# Refining a nanobody against a YokE-like PH domain

The starting design was a nanobody whose three CDR loops and neighbouring framework lay against a YokE-like PH domain-containing protein from Actinomycetota.

Target: MTAAEIQREKDLLPFGWGRFGKSLDHLTDLTEPSERLLAACVGLNPTFEHRTITLAGGLRELSKSTNVVLAATDRQLLIVATGAGGAPREHTSLDYRGMEVVEVGKRDLRVRWPEAEMQVKGIAKSMLPAFATALRDQLAG

Starting nanobody: QVQLVESGGGLVQAGGSLRLSCAASGFTSFILLMAWYRQAPGKEREWVAAIGSGTGKTKYADSVKGRFTISRDNAKNTVYLQMNSLKPEDTAVYYCYVFTLRKYWGQGTQVTVSA

Predicted structure:
């Protein structure tokens, strides 16, 4: 993953969202040098549902101030939790196998994989279309 | 390095109690749910109880409701299963399960309930 690929995604950040640049920079620490960043996006207050264990109210483990950076690479989907200040915290990587894009709204994304479903809201409009296209292309091919 | 360390299994007479513990460490991922599963000889692994890490909401399999209690110490990333009024049919290997959008399993702890 190259600095130019990361800068391309940082250039898509809306005015006032520059704080998430640190979480985008952090993607190089989570990936191999030869791994390519296809697209990224930033969204708010993700929610999760486990596919086989249903709890009332879903899985709400992230704090109210937690945001996410989603990064589609040529190998995996990275999910980086961030604080309100945009700094990276915890992260998870997901295999593309068995993954599907359930819904893409104007600022919403719903993605499903064998273990769970994720919904992300308040996604930066400047980033979501390219991200959704890149993710769908990985899942088709 | 991710570790799930289970303890508290053993041999107990019917009507007795055991408390299982599972300490989770080394996770760089957010923990969304912790659970217990069990597997008896010749049977499929079955879900027993779950707790949401943020909400603290719980759910139980019908076969253990009223007898088993799942709880969590968020500061220690530890989940507990208090098992009361144990029956021979509760005999199984009990597995800790941690969910971070991926699934992680402990190595299991044997619970044996004698008549």
């Amino acid at each position: 993953m190259t600095a130019a690929e990361i800068q391309r995604e940082k250039d898509l950040l809306p005015f006032g969202w520059g704080r998430f640049g640190k979480s985008l920079d952090h993607l190089t620490d989570l990936t191999e040098p030869s791994e390519r960043l296809l697209a990224a996006c930033v969204g708010l207050n993700p929610t999760f549902e486990h596919r086989t264990i249903t709890l009332a109210g879903g899985l709400r483990e992230l704090s109210k101030s937690t945001n996410v950076v989603l990064a589609a690479t040529d190998r995996q989907l990275l999910i980086v939790a961030t604080g309100a200040g945009g700094a990276p915290r915890e992260h998870t990587s997901l295999d593309y196998r068995g993954m599907e894009v359930v819904e893409v709204g104007k600022r919403d994304l719903r993605v499903r994989w064998p273990e769970a479903e994720m919904q992300v809201k308040g996604i930066a409009k400047s980033m979501l279309p390219a991200f959704a296209t890149a993710l769908r292309d990985q899942l088709a091919g | 390095q991710v570790q799930l360390v289970e303890s508290g299994g053993g041999l107990v007479q019917a009507g007795g109690s055991l408390r299982l513990s599972c300490a989770a460490s080394g996770f760089t991922s957010f923990i969304l749910l912790m659970a217990w599963y069990r597997q008896a000889p010749g049977k499929e692994r079955e879900w027993v109880a779950a707790i949401g890490s943020g909400t603290g909401k719980t759910k139980y399999a019908d076969s253990v409701k009223g007898r088993f209690t799942i709880s969590r110490d968020n500061a220690k990333n530890t989940v507990y299963l208090q098992m009361n009024s144990l029956k021979p049919e509760d005999t199984a290997v009990y597995y800790c399960y941690v969910f971070t959008l991926r699934k992680y399993w402990g190595q299991g702890t044997q619970v044996t309930v004698s008549a």

Numbering runs sequentially along each chain rather than following an antibody scheme. The binder's CDR1 and CDR2 met the target loop spanning Ile53 to Leu62, while CDR1 and CDR3 reached strands bearing the target's Phe48, Thr92 and Trp113. All structures were predicted, and every effect on binding was computed from them rather than measured.

## Step 1: Leu33Met + Thr55Val

This pair left predicted binding essentially unchanged and was not kept. In CDR1, Met33 retained leucine's hydrophobic partners and also reached the target's His50, while CDR2's Val55 had no consistent contact. Binder Lys57 gained a salt bridge to target Glu61, but Ser53 and Gly54 lost their backbone hydrogen bonds to it. Gains and losses may have cancelled.

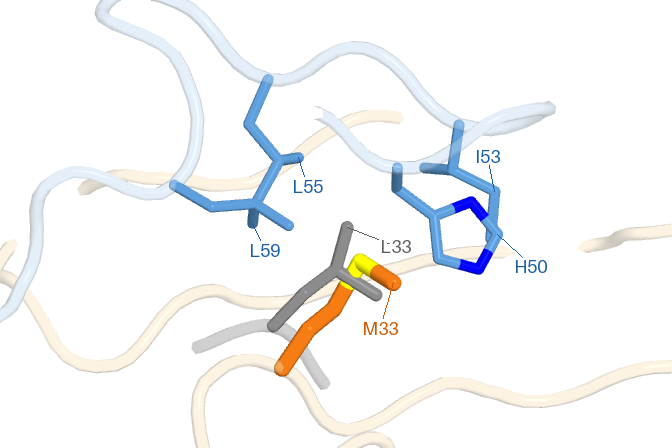
Leu33Met beside target His50, Ile53, Leu55 and Leu59, with the old side chain gray, the new one orange and target residues blue. Each close-up shows one of several predicted models, with close polar atoms joined by dashes; the text follows the consensus of the predictions, so the two can differ.

## Step 2: Ser53Gly + Leu101Pro

The result was a better predicted binder and became the working design. In CDR3, Pro101 preserved leucine's contact with target Phe48 and Trp113, including the backbone hydrogen bond to Trp113, and added Thr92 and Leu94. Its compact ring may suit this largely hydrophobic patch while stiffening the loop. CDR2's Gly53 gave up serine's contacts with target Glu61, and binder Leu32 gained target Arg60. Neither replacement was tested alone.

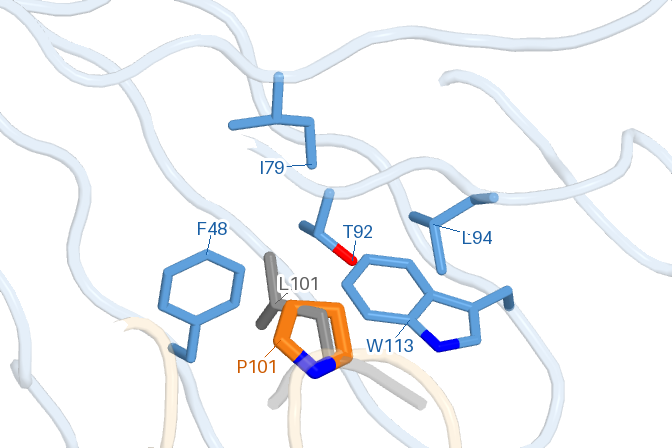
Leu101Pro among target Phe48, Ile79, Thr92, Leu94 and Trp113.

## Step 3: Ser29Asp + Tyr97Val

The variant was predicted to bind far worse, with no reliable placement on the target. CDR1's Ser29 had rested against target Glu90, which could repel an aspartate. CDR3's Tyr97 had both touched and hydrogen-bonded to target His50, and valine lacks its reach and hydroxyl.

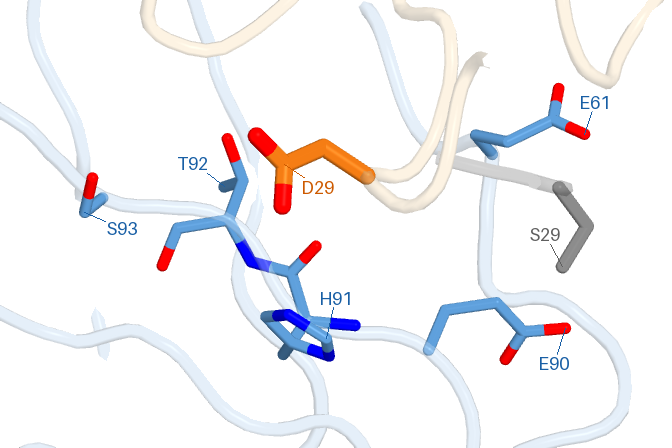
Ser29Asp overlaid on the earlier pose, near target Glu61, Glu90 and Thr92.

## Step 4: Leu32Ile + Phe99Ala

The modelled interaction became much weaker. Ile32 in CDR1 kept target Phe48 and gained His50, but lost Leu59, Arg60 and Glu61. In CDR3, Phe99 had covered target His50, Leu59 and Ala116, whereas alanine only grazed His50. Both replacements withdrew from target Leu59, probably leaving a hydrophobic surface poorly covered.

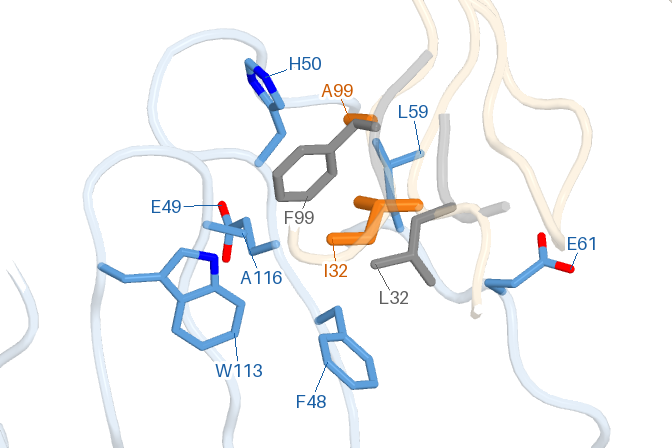
Leu32Ile and Phe99Ala with target Phe48, His50, Leu59 and Ala116.

## Step 5: Ser29Phe + Leu32His

These CDR1 replacements were predicted to be severely damaging, and no dependable complex emerged. Phenylalanine may have been too bulky beside target Glu90. Histidine put a polar ring where leucine had fitted against the target's hydrophobic Phe48 and Leu59.

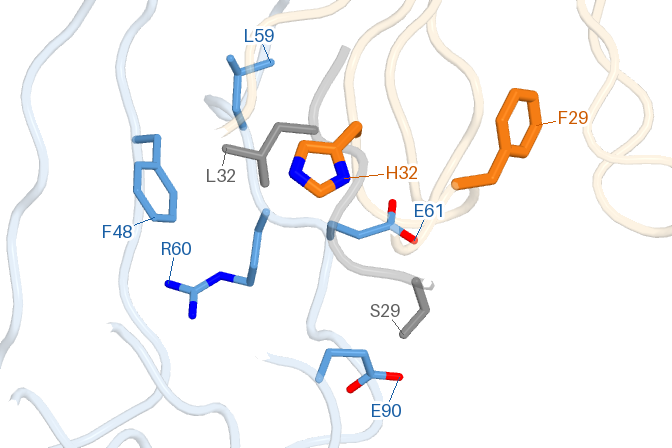
Leu32His and Ser29Phe overlaid on the earlier pose, near target Phe48, Leu59 and Glu90.

## Step 6: Ala50Leu + Gly54Tyr

Enlarging these CDR2 residues was expected to reduce affinity sharply. Ala50 had sat against target Ile53, alongside the binder's Tyr37 and Trp47, and Gly54 had only brushed target Arg60. Crowding is plausible, but the variant's position was too uncertain to show it.

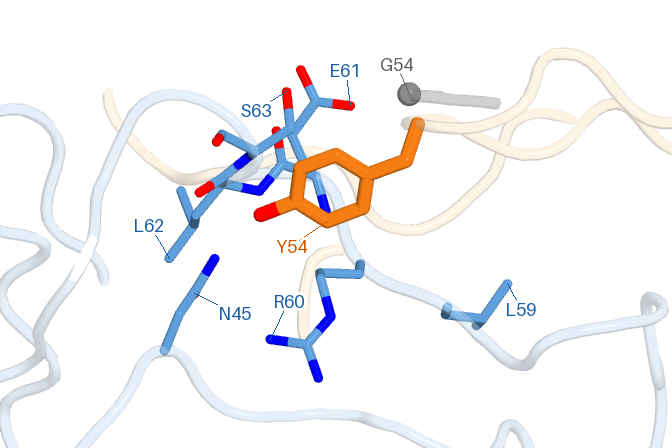
Gly54Tyr overlaid on the earlier pose, beside target Leu59, Arg60 and Glu61.

## Step 7: Thr28Asn + Tyr97Leu

This was a far poorer predicted binder, without a credible docking position. CDR1's Thr28 had been marginal, just skimming target Glu90 and His91. Leucine at binder position 97, like valine earlier, could not supply tyrosine's hydrogen bond to target His50, making it the likelier cause.

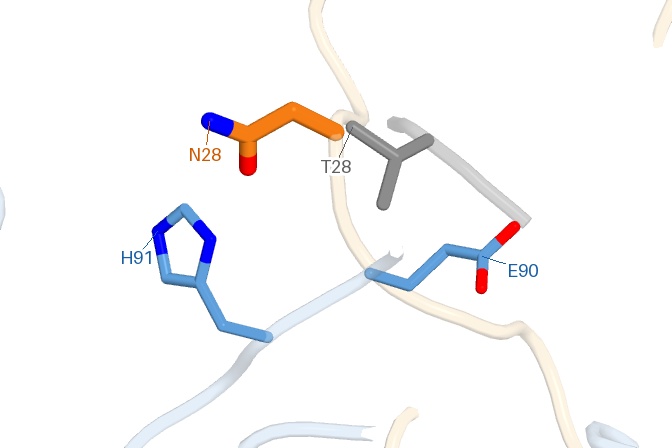
Thr28Asn overlaid on the earlier pose, near target Glu90 and His91.

## Step 8: Gly52Ala + Gly54Asn

The modelled interaction grew stronger, and both CDR2 replacements entered the working design. Asn54 settled against target Leu59 and Arg60, where glycine had offered almost nothing. Ala52 only lightly touched target Leu55 and Leu59, and binder Leu33 lost contact with Leu55. Modest side chains may have filled spare room or steadied a glycine-rich loop, though their contributions cannot be separated.

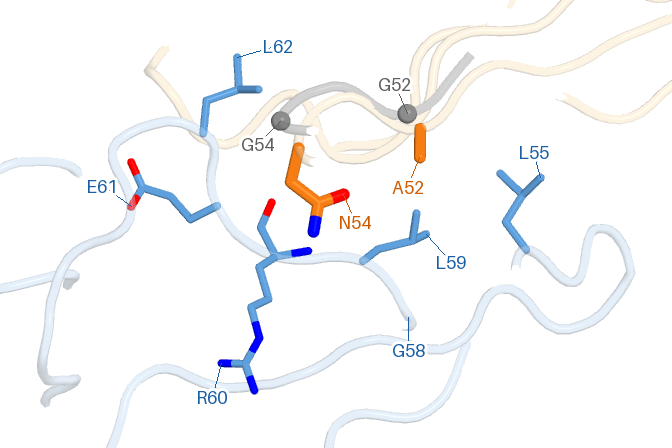
Gly54Asn and Gly52Ala against target Leu55, Leu59 and Arg60.

## Step 9: Thr28Ser + Phe99Pro

Predicted binding fell steeply, leaving no trustworthy arrangement of the two proteins. Serine removed a methyl group from binder Thr28, which now lay against target Glu90. Proline removed the aromatic side chain covering target His50, Leu59 and Ala116, and may also have distorted CDR3.

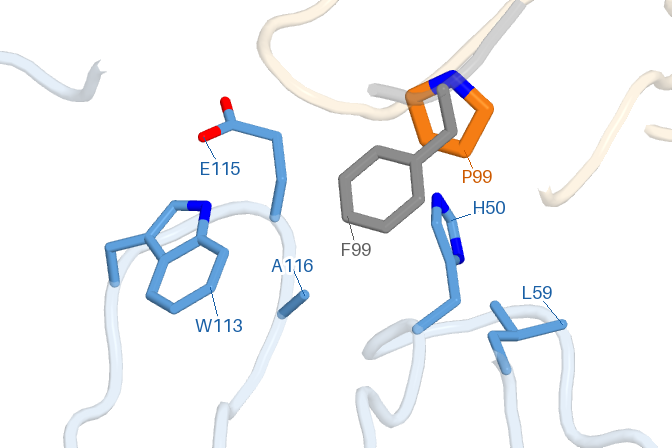
Phe99Pro overlaid on the earlier pose, near target His50, Leu59 and Ala116.

## Step 10: Thr28Ser + Ser29Lys

This pair was predicted to be tolerated but brought no clear gain, so the working design stayed. Ser28 loosened its contact with target Glu90. Lys29 lost serine's hydrogen bond to target Glu61, kept the backbone pairing with Leu62 and added a backbone hydrogen bond to Glu90. The tolerance of Ser28 here points toward Pro99 as the previous step's problem.

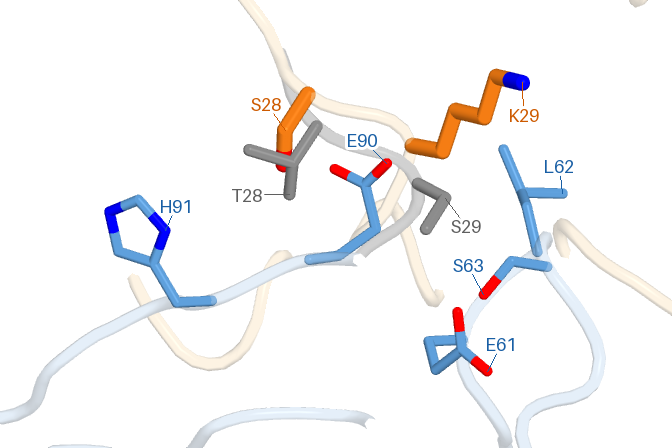
Ser29Lys and Thr28Ser near target Glu61, Leu62 and Glu90.

## Step 11: Lys57Ile + Pro101Leu

The combination was predicted to bind much worse. CDR2's Ile57 still touched target Ala56, as lysine had. The restored Leu101 met target Phe48, Ile79 and Thr92, but lost Leu94 and Trp113, including the hydrogen bond. Binder Phe30 also lost target Phe48, Glu61 and Ile79. Leucine had reached Trp113 in the starting design, so its fit apparently depends on its surroundings.

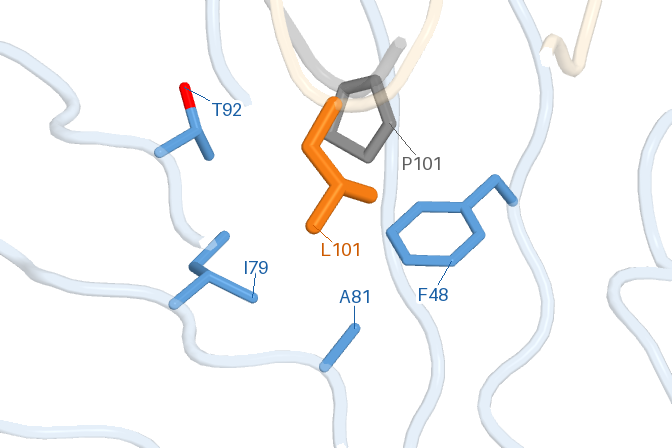
Pro101Leu with the old binder overlaid on the new pose, near target Phe48, Ile79 and Thr92.

## Step 12: Ile31Met + Pro101Gln

A large loss of affinity was expected, and the predicted placement was unreliable. CDR1's Ile31 had scarcely met target Leu62. Glutamine seems the greater disturbance, since it put a flexible, polar side chain where Pro101 had nestled among target Phe48, Leu94 and Trp113.

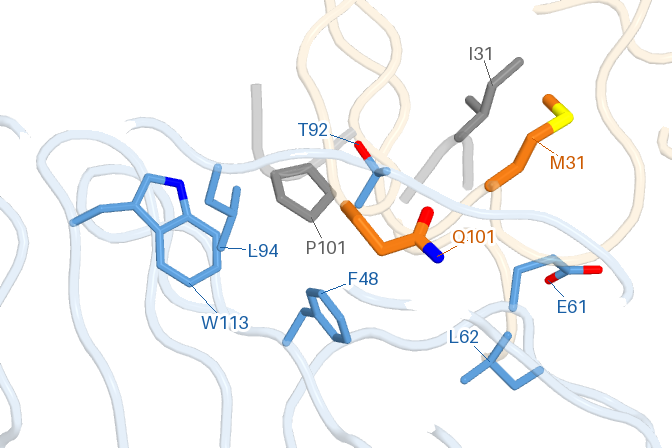
Pro101Gln and Ile31Met with target Phe48, Leu62, Leu94 and Trp113.

## Step 13: Ser29Arg + Asn54Tyr

The variant was a poorer predicted binder. Arg29 lost serine's hydrogen bonds to target Glu61 and Leu62 and only grazed Glu90, so positive charge alone did not secure this acidic area. Tyr54 touched target Ser63 instead of Leu59 and Arg60. Binder Phe30 and Leu32 lost target Phe48 and Leu59, respectively, suggesting a wider shift.

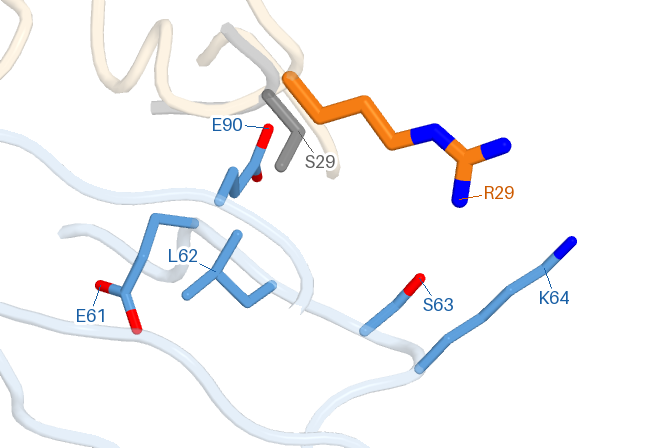
Ser29Arg near target Glu61, Leu62, Ser63 and Glu90.

## Step 14: Lys59Glu + Phe99Ala

The modelled interaction weakened drastically, with no convincing bound position. CDR2's Lys59 had hydrogen-bonded to the backbone of target Thr54, and glutamate cannot act as the same donor. Alanine again removed the binder's Phe99 ring from target His50, Leu59 and Ala116. Either loss could have mattered.

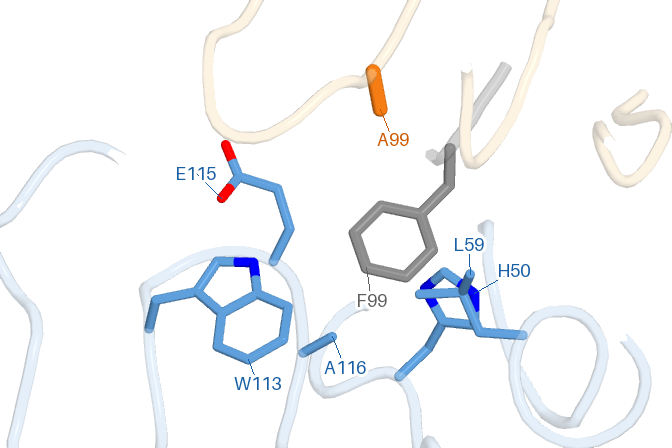
Phe99Ala with target His50, Leu59 and Ala116.

## Step 15: Ser29Asp + Arg102Glu

These acidic replacements were predicted to be highly damaging, and the complex could not be modelled with confidence. Asp29 again brought negative charge toward target Glu61 and Glu90. CDR3's Arg102 had hydrogen-bonded to both the side chain and backbone of target Ser93, an arrangement the shorter glutamate was unlikely to reproduce.

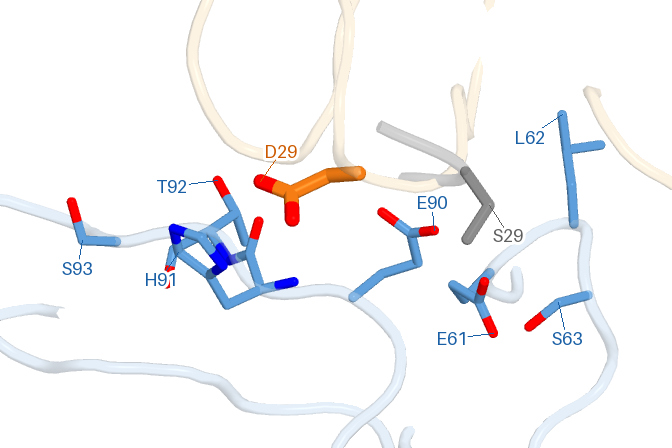
Ser29Asp overlaid on the earlier pose, near target Glu61, Leu62 and Glu90.

## Step 16: Phe30Ser + Leu32Phe

This CDR1 pair gave a much poorer predicted binder. Phe30 had spread across a broad target surface including Phe48, Ile79, Ala81 and Thr92, whereas serine only hydrogen-bonded to Glu90. Phe32 kept leucine's partners except target Arg60. The new polar contacts probably could not repay the lost aromatic coverage.

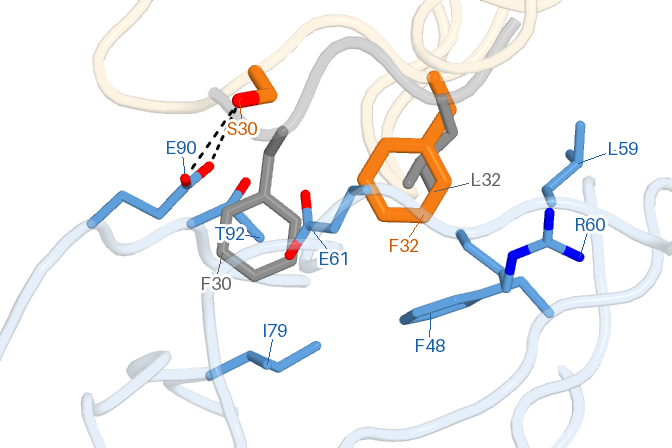
Phe30Ser and Leu32Phe near target Phe48, Leu59, Ile79 and Glu90.

## Step 17: Ala35Asp + Ile51Val

The variant was predicted to bind far worse and had no well-defined position on the target. CDR1's Ala35 and CDR2's Ile51 had only skimmed target Ile53 and Leu55, respectively, so lost contacts explain little. A charge near hydrophobic Ile53, or disturbed nanobody folding, might be responsible.

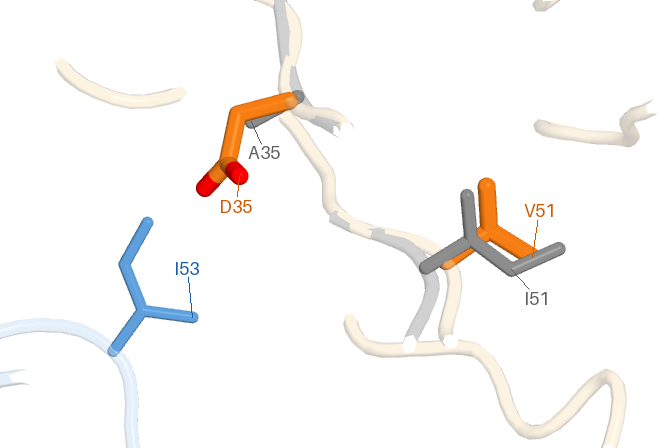
Ala35Asp and Ile51Val overlaid on the earlier pose, near target Ile53.

## The resulting design

The best design came from step 8 and carried Gly52Ala + Ser53Gly + Gly54Asn + Leu101Pro. It was a far better predicted binder than the start, although confidence in its interface was moderate.

Final nanobody: QVQLVESGGGLVQAGGSLRLSCAASGFTSFILLMAWYRQAPGKEREWVAAIAGNTGKTKYADSVKGRFTISRDNAKNTVYLQMNSLKPEDTAVYYCYVFTPRKYWGQGTQVTVSA

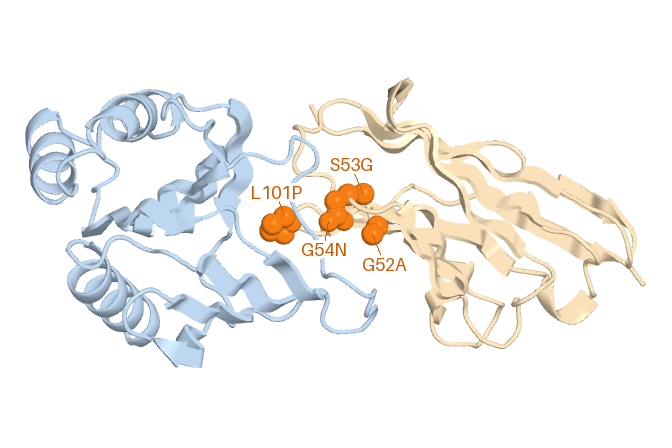
The final complex, with the target pale blue, the binder pale orange and side chains that differ from the start as orange spheres.

## What this target wants

Because replacements came in pairs, preferences at single positions remain inferences. The predictions favored a hydrophobic centre on the binder: aromatic Phe30 over target Phe48, Ile79 and Ala81, Leu32 and aromatic Phe99 around target Leu59, and compact Pro101 against target Leu94 and Trp113. Binder Leu33, Tyr37, Trp47 and Ala50 surrounded target Ile53, and modest side chains at binder positions 52 and 54 suited the adjoining target loop.

Around that centre, the favored design kept polar links from binder Ser29 to target Glu61 and Leu62, Lys59 to Thr54, Tyr97 to His50 and Arg102 to Ser93, plus the untested salt bridge from Lys103 to Glu115.

The predictions disfavored variants that removed the binder's aromatic rings at 30, 97 or 99, introduced acids at 29, 35, 59 or 102, or placed polar side chains at 32 or 101. Leucine at 50, tyrosine at 54, and phenylalanine or arginine at 29 also appeared only in poorer predicted binders, although flexible lysine at 29 was tolerated.